# Reading the interface between a minibinder and ApaG

The target is ApaG, a bacterial protein. Its binding site is a surface of β-strands and neighbouring loops, offering exposed backbone, hydrophobic side chains and arginines.

Target sequence: MPSYELTVQVRARYLSEQSEPEQGNYAFAYTITIRNTGDVPSQLISRHWVITDADDQVQEVSGLGVVGHQPLLPPGESFEYTSWATIKTPVGTMRGEYFCVAEDGHRFEAPIPEFALVMPRMLH

Starting minibinder, 91 residues: MKITNVILRGLTLKQAKKLVEEIEKRLGATEKDHPVDIFKILINKDFQLDTEIYPEGGDFDPNDMKLVVYIFADKPEEIKKKIEKIYEEVR

Predicted structure:
């Protein structure tokens, strides 16, 4: 039986120079590694993100591809990219999914596990 | 309605934001409700543009950015050429 799976790892960091805390704008970069851990070559088609801030305000983003690409990943191969987001509080979360199509036509979702966006505290 | 894209490279973050502003102004579009700052949707009677500002490389560098534009229109290649002309003037 074929296995259909893209596994997602995320690393985030605060962008102090792109943030405007006095205006309530907190910017974060996130680097995503997507690996085909299934048995069938599969293409990432589109993405859906749910972004939640500390005041429980939710933003949803849907878009084609990632960074202008719809990567086709053979089993065992990976694709890595960096993007960024802003939220209105110094702490929040992101989660989502990629919509994928295997070369045999099977459609599936690759979950993006929830990760935190946290402005680091600085002591002077 | 057809879809194409264009990737406009070699920009700083300030240039990428300026480019989106110039596209909006010169092509006569308005920003759709609920934009995220780096994902702006520009729309008019002829087209929709999904504009996305990304770092070029594997880390965030505001001096090495690109603008990705998805073009939804009846004749998207005409819109693409206009965007490319604006890009050459901005960079």
């Amino acid at each position: 039986m074929p296995s259909y799976e893209l596994t997602v790892q995320v690393r985030a960091r605060y962008l102090s120079e792109q943030s405007e805390p006095e205006q309530g704008n907190y910017a974060f970069a996130y680097t995503i590694t997507i690996r085909n851990t299934g048995d069938v070559p599969s293409q990432l088609i589109s993405r859906h993100w749910v972004i939640t801030d500390a005041d429980d305000q939710v933003q949803e983003v849907s878009g084609l591809g990632v960074v202008g690409h719809q990567p086709l990943l053979p089993p065992g191969e990976s694709f890595e990219y960096t993007s960024w987001a802003t939220i209105k509080t110094p702490v929040g979360t992101m989660r989502g999914e990629y919509f994928c199509v295997a070369e045999d036509g099977h459609r599936f979702e690759a979950p993006i596990p929830e990760f935190a966006l946290v402005m680091p505290r600085m002591l002077h | 309605m057809k879809i194409t894209n264009v990737i406009l490279r070699g920009l700083t973050l300030k240039q990428a934001k300026k480019l989106v502003e110039e596209i909006e102004k010169r092509l006569g579009a308005t920003e759709k409700d609920h934009p995220v700052d780096i994902f702006k949707i520009l729309i008019n009677k002829d087209f929709q543009l999904d504009t996305e500002i990304y770092p070029e490389g594997g880390d965030f560098d505001p001096n090495d950015m690109k603008l990705v534009v998805y073009i939804f229109a009846d004749k998207p290649e005409e819109i693409k050429k206009k965007i490319e002309k604006i890009y050459e003037e901005v960079r």

All structures and binding outcomes here come from computation, and none has been measured. Each trial alters the parent sequence, meaning the best design so far, and is compared with it. Residues belong to the binder unless labelled as the target's.

## Around target R47 and L64

Trial 1 makes F39E/E52Q. F39, in strand 2, rests against target V61, while E52, in strand 3, forms a salt bridge with target R47. Predicted affinity falls. E39 takes over the salt bridge but leaves the valine, Q52 hardly reaches the arginine, and Y54 loses its hydrogen bond to it. Relocating the charge apparently does not repay these losses.

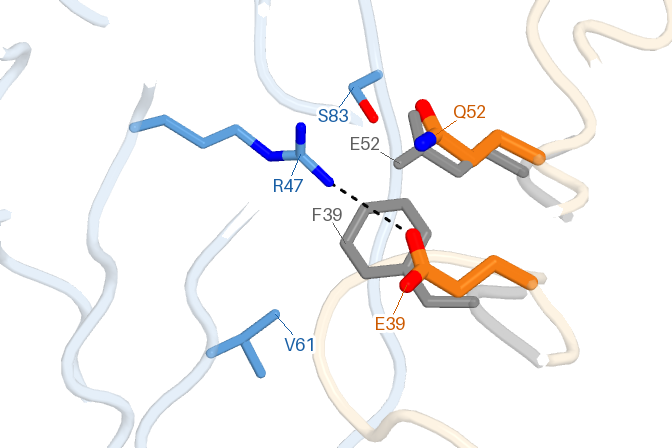
F39E/E52Q beside target R47, V61 and S83, with old side chains gray, new ones orange and target residues blue. Throughout, dashed lines are the polar contacts of just the one model drawn; the discussion ignores those that don't recur across predictions.

Trial 2 puts K66I/Y70F into strand 4. K66 grazes target V67, and Y70 packs against target L64 and hydrogen-bonds to its backbone. The variant scores level with the parent sequence, which is kept. I66 remains peripheral, while F70 gives up the hydrogen bond and lies against target L64 and G68. The tyrosine hydroxyl seems dispensable.

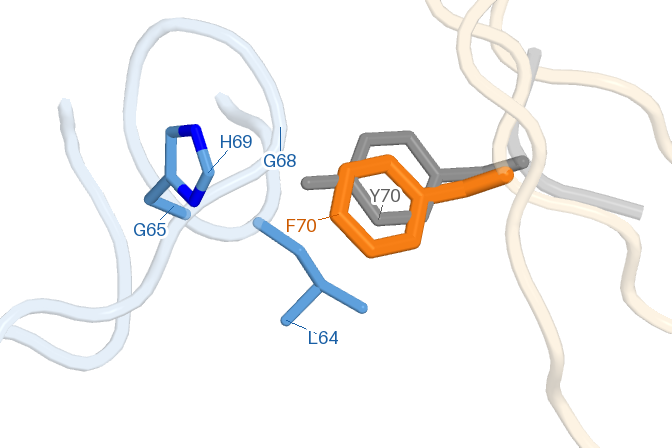
Y70F with target L64, G65, G68 and H69.

## The loops facing target T82 and W84

Trial 3 tests P35Q/G58A. P35 has no steady target contact, and the backbone of G58 hydrogen-bonds to target T82. The pair is predicted to improve binding, and both edits enter the parent sequence. Q35 stays out of contact, and the A58 backbone bonds to target R13 instead. D59 and F60 lose their polar links to that arginine, as does Y54 to target R47. These contacts do not explain the gain, though replacing a flexible glycine may steady the loop.

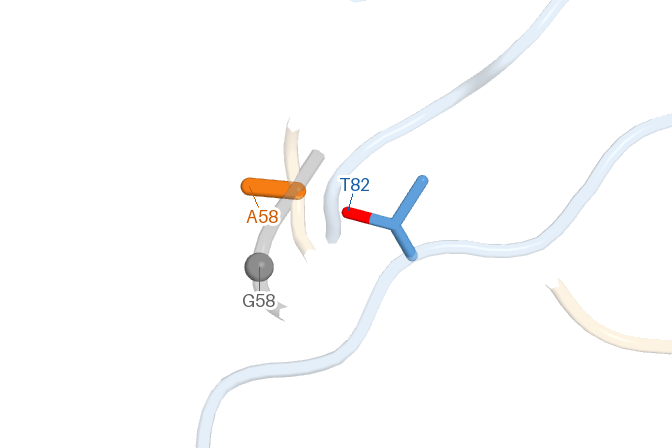
G58A next to target T82.

Trial 4 combines H34F/G57N, at loop positions where H34 makes no lasting contact and G57 only brushes target T82. Predicted affinity is essentially unchanged, and neither edit is retained. The new residues engage the target no more than the old, which probably accounts for the indifference.

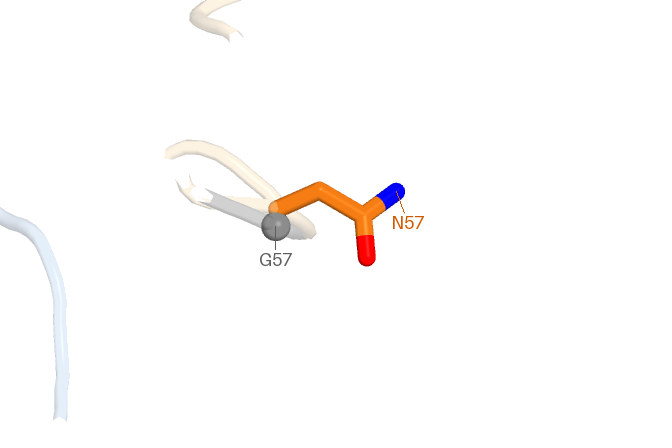
G57N, with no target residue near enough to be drawn.

Trial 5 introduces I38G/P62L. I38 leans on target W84, and P62 lies at the fringe of target Q18. The result is a poorer predicted binder. G38 scarcely meets the tryptophan, which D37 and F39 now contact, with F39 leaving target V61. Y54 regains its bond to target R47, and L62 skims target E17 and Q18. Either the lost isoleucine packing or the lost proline rigidity could be responsible.

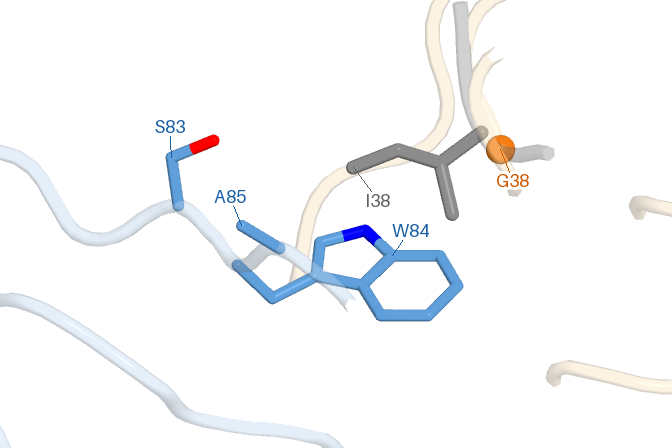
I38G near target S83, W84 and A85.

Trial 6 makes F60Y/V68Y. The loop residue F60 nestles among target L15, Q18 and W84, while V68, in strand 4, covers target V67 and G68. This design scores far below the parent sequence. It yields no reliable bound structure, so its contacts cannot be read. A hydroxyl in a largely hydrophobic site and a bulky ring in a valine's space are both plausible costs.

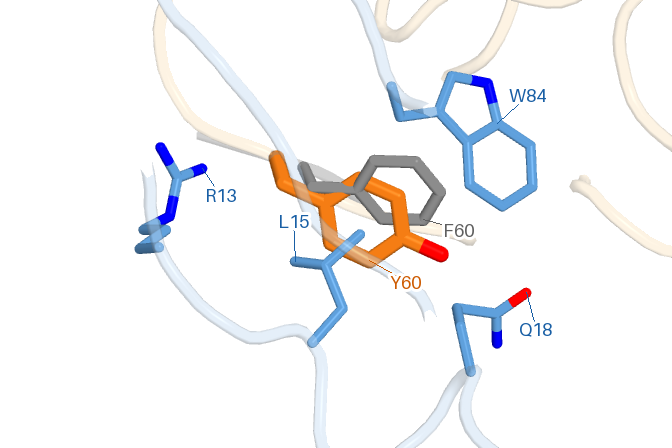
F60Y among target R13, L15, Q18 and W84.

Trial 7 tries I7M/F60Y/P62D. I7, in strand 1, lightly touches target V67, G68 and H69; F60 occupies the site just described, and P62 grazes target Q18. Predicted affinity falls steeply. Yet Y60 keeps the phenylalanine's partners, M7 and D62 remain marginal, and Y70 gains hydrogen bonds to the target backbone. The contacts offer no explanation, although a second large drop involving F60Y casts suspicion on its hydroxyl, which is costly to bury without a partner.

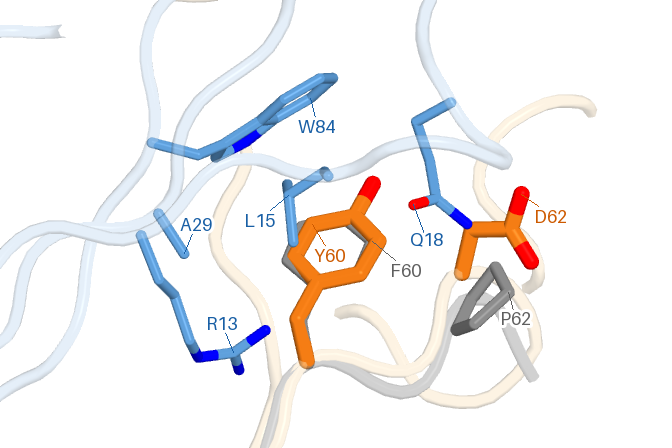
F60Y/P62D with target R13, L15, Q18, A29 and W84.

## Strands 3 and 4 and their surroundings

Trial 8 pairs I53L/F72L. I53, in strand 3, makes a backbone hydrogen bond to target W84, and F72, in strand 4, sits against target L64. The variant is predicted to bind more weakly. L53 preserves the bond, but both L72 and I3 lose touch with target L64. Reduced cover over that leucine is the likelier cause, though the edits are not separated.

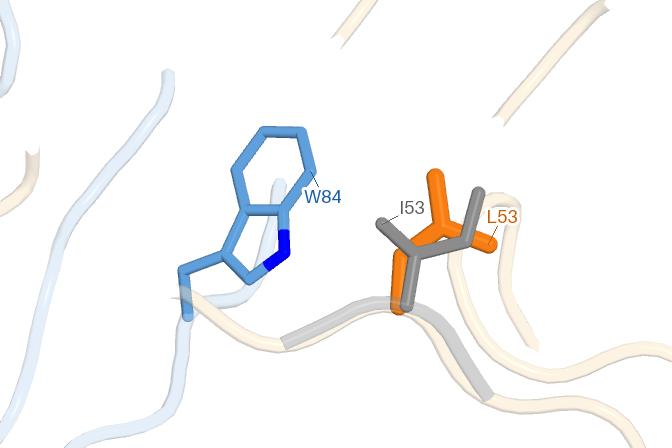
I53L beside target W84.

Trial 9 brings together H34F/P62L/Y70F. H34 lacks a steady contact, P62 brushes target Q18, and Y70 in this parent sequence rests on target L64 and G68. The combination is predicted to impair binding. F34 stays unengaged and F70 keeps the same partners. L62 settles against target Q18, F60 reaches target A29, and the D59 backbone bonds to target R13. Added contacts do not explain a decline, but the other edits appeared in neutral trials, which points toward P62L.

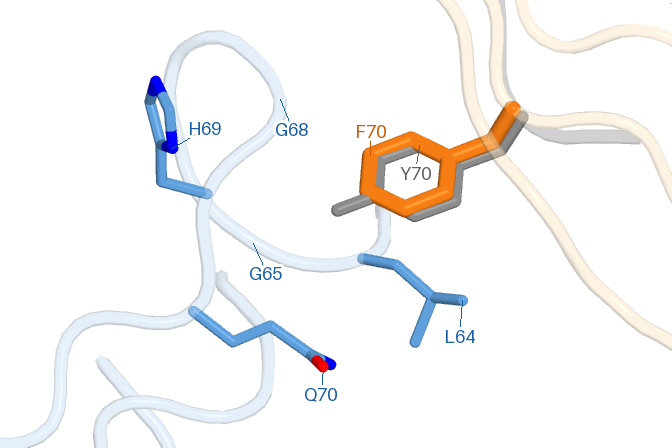
Y70F facing target L64, G68 and H69.

Trial 10 makes L13F/Y54N. L13, in helix 1, touches target W84. Y54, in strand 3, lies across target V67, Y81 and S83 and hydrogen-bonds to the valine's backbone. This is a much poorer predicted binder. F13 still meets the tryptophan. N54 touches target V67 and bonds to target S83, but loses the backbone bond and the contact with target Y81. A short amide probably cannot supply both the reach and the surface of tyrosine.

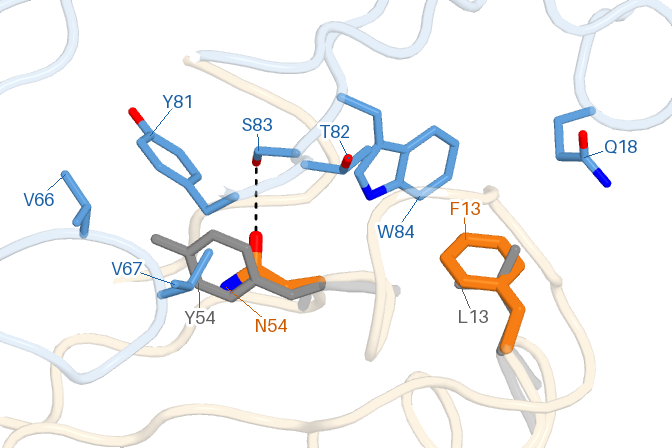
L13F/Y54N with target V67, Y81, S83 and W84.

Trial 11 tests P62L/Y70F/I83V. P62 borders target Q18, Y70 packs against target L64 and G68, and I83, in helix 2, has no stable target contact. The design scores below the parent sequence. L62 again meets target Q18 and F60 adds target A29, while contacts at the other edited positions are unchanged. The recurrence suggests that proline helps shape this loop.

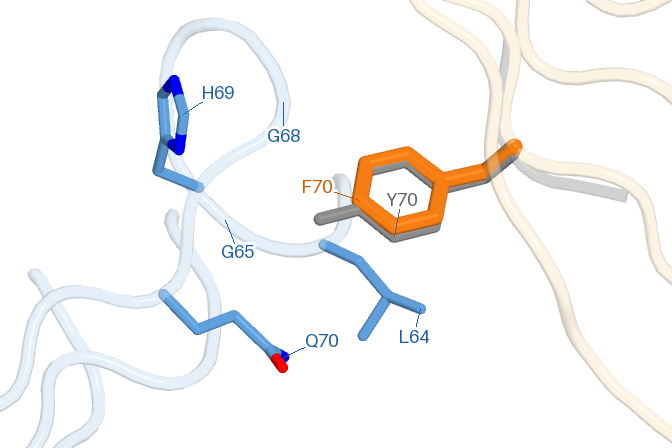
Y70F alongside target L64, G65 and G68.

Trial 12 rewrites part of strand 3 with I53V/Y54I/P55H. I53 bonds through its backbone to target W84, Y54 spans target V67, Y81 and S83, and P55 rests on target T82. Predicted affinity falls sharply, and no trustworthy pose emerges. Losing the tyrosine is a reasonable suspect, but its neighbours may contribute.

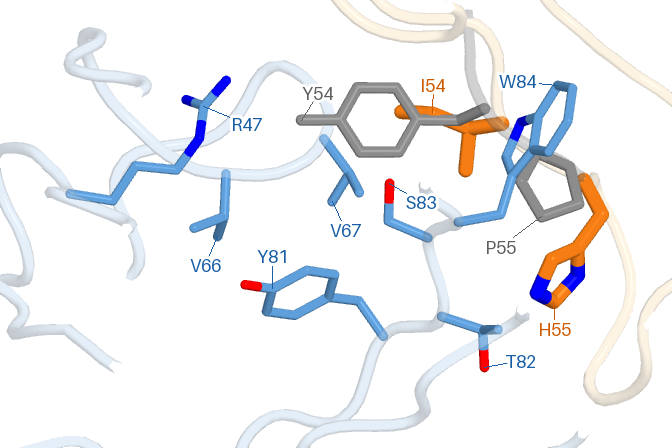
Y54I/P55H near target V67, Y81, T82 and S83.

Trial 13 applies Y54T/P55Y/A58F. Y54 and P55 start with those same contacts, and the A58 backbone bonds to target R13. The variant is predicted to bind far more weakly. T54 hardly engages the target, Y55 moves onto target Q18 and W84, and F58 takes up target T82. F60 loses target W84, while F39 and E52 gain contacts with target R47 and S83, respectively. The interface seems to rearrange, perhaps because Y55 competes for the space F60 occupies.

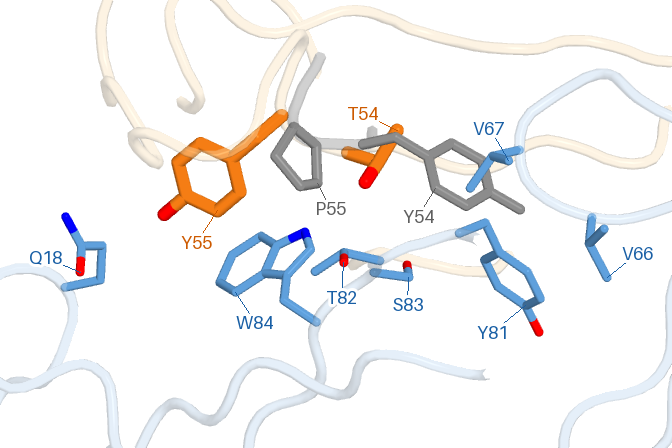
Y54T/P55Y with target Q18, V67, T82 and W84.

Trial 14 makes E52N/I53V/F72S. E52 pairs with the charge of target R47, I53 bonds to target W84, and F72 contacts target L64. Predicted affinity falls. V53 keeps the backbone bond, N52 replaces the salt bridge with a hydrogen bond, and S72 has no steady contact. Loss of charge pairing or hydrophobic cover could explain the result, echoing trials 1 and 8.

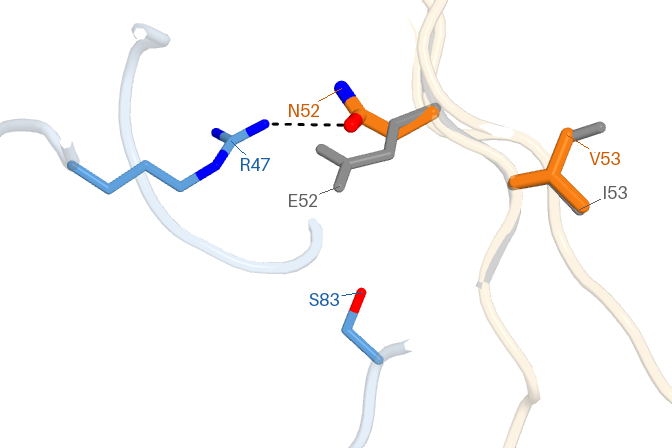
E52N/I53V beside target R47 and S83.

## Around target R13, V61 and L64

Trial 15 introduces K45E/A58I/Y70N. K45 is a loop residue without a steady contact, A58 bonds through its backbone to target R13, and Y70 lies on target L64 and G68. The result is a better predicted binder and becomes the parent sequence. I58 makes backbone hydrogen bonds to target R13 and T82 and packs against target T31, E80 and Y81. N70 bonds to the backbone of target L64, while E45 remains unengaged. The branched isoleucine plausibly fills space that alanine leaves open, though this trial cannot assign it the credit.

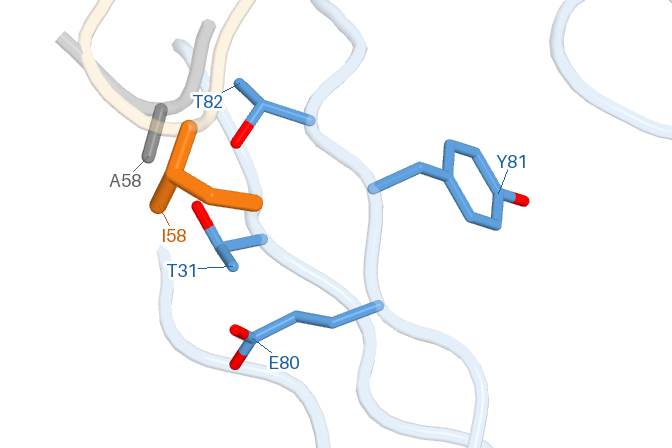
A58I among target T31, E80, Y81 and T82.

Trial 16 tries I38G/F39M, where I38 touches target W84 and F39 touches target V61. The variant scores about the same, so the parent sequence stands. M39 maintains the valine contact. G38 largely withdraws, but D37 packs against target W84 and T86, possibly compensating. Tolerance of I38G here adds to the suspicion of P62L in trial 5.

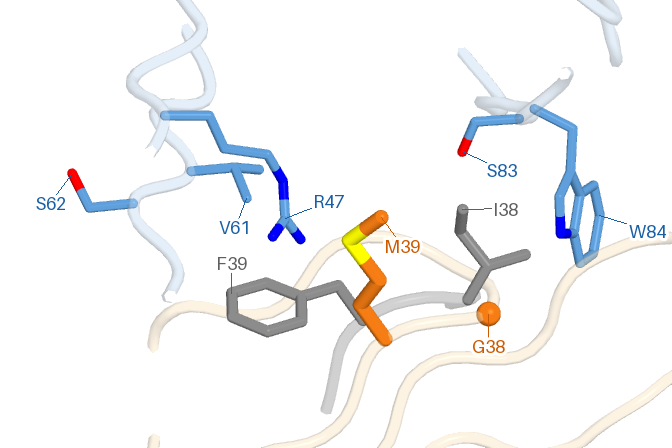
I38G/F39M with target R47, V61 and W84.

Trial 17 combines F39Y/P62L. F39 rests against target V61, and P62 just reaches target Q18. These edits are predicted to impair binding. Y39 keeps its packing and adds a hydrogen bond to the backbone of target S62, while L62 grazes target E17 and Q18. The contacts show no obvious penalty, leaving the missing proline a likely but unproven cause.

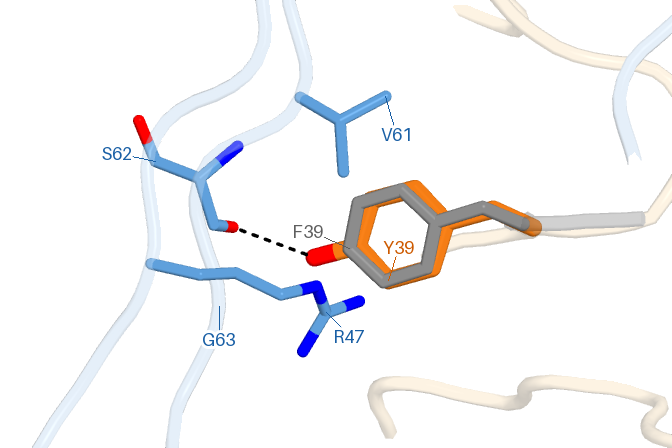
F39Y near target R47, V61, S62 and G63.

Trial 18 makes N5K/I58A. N5, in strand 1, hydrogen-bonds to the backbone of target G68, and the I58 side chain contacts target T31, E80 and Y81. The design scores below the parent sequence. K5 retains the bond and packs against the glycine, though V68 loses target V67. A58 keeps the backbone bonds to target R13 and T82 but none of the packing, which supports a role for the isoleucine side chain without isolating it.

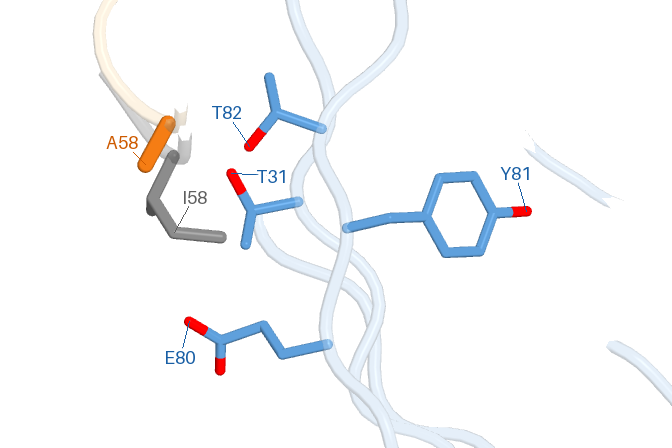
I58A facing target T31, E80, Y81 and T82.

Trial 19 tests F39M/D59K. F39 contacts target V61, and the loop residue D59 only skims target R13. Predicted affinity holds roughly steady, and the edits are not adopted. M39 loosely touches target R47, V61 and S62, and K59 remains marginal. Reversing a charge near an arginine probably costs little here because the parent sequence has no salt bridge at this position.

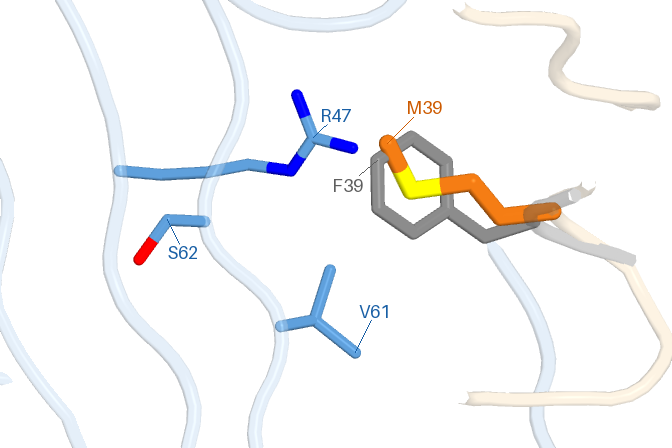
F39M beside target R47, V61 and S62.

## The interface as a whole

The best design is the one from trial 15, which differs from the start by P35Q/K45E/G58I/Y70N. It is predicted to bind far more tightly than the starting minibinder, and its interface is modelled with confidence.

Final sequence: MKITNVILRGLTLKQAKKLVEEIEKRLGATEKDHQVDIFKILINEDFQLDTEIYPEGIDFDPNDMKLVVNIFADKPEEIKKKIEKIYEEVR

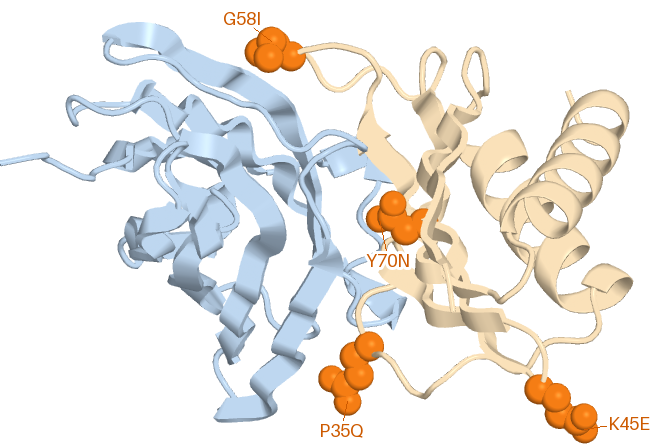
The final complex, with the target pale blue, the binder pale orange and side chains that differ from the start as orange spheres.

Because edits always come in groups, preferences at single positions are inferences. The predictions favor a strand 3 with glutamate at 52 opposite target R47, a backbone bond from 53 to target W84, tyrosine at 54 reaching target V67, and P55 against target T82. In the following loop, they favor a branched hydrophobic residue, isoleucine, at 58, phenylalanine at 60 against target L15 and W84, and proline at 62 despite its slight contact.

Other positions allow more choice. Position 39 accepts hydrophobic phenylalanine or methionine near target V61, and position 70 can either pack a ring against target L64 or bond to its backbone through asparagine. The predictions argue most strongly against shortening Y54 or adding a hydroxyl to F60. They also disfavor designs that replace P62, neutralize E52 or shrink F72, although F72 is not among the final design's steady contacts.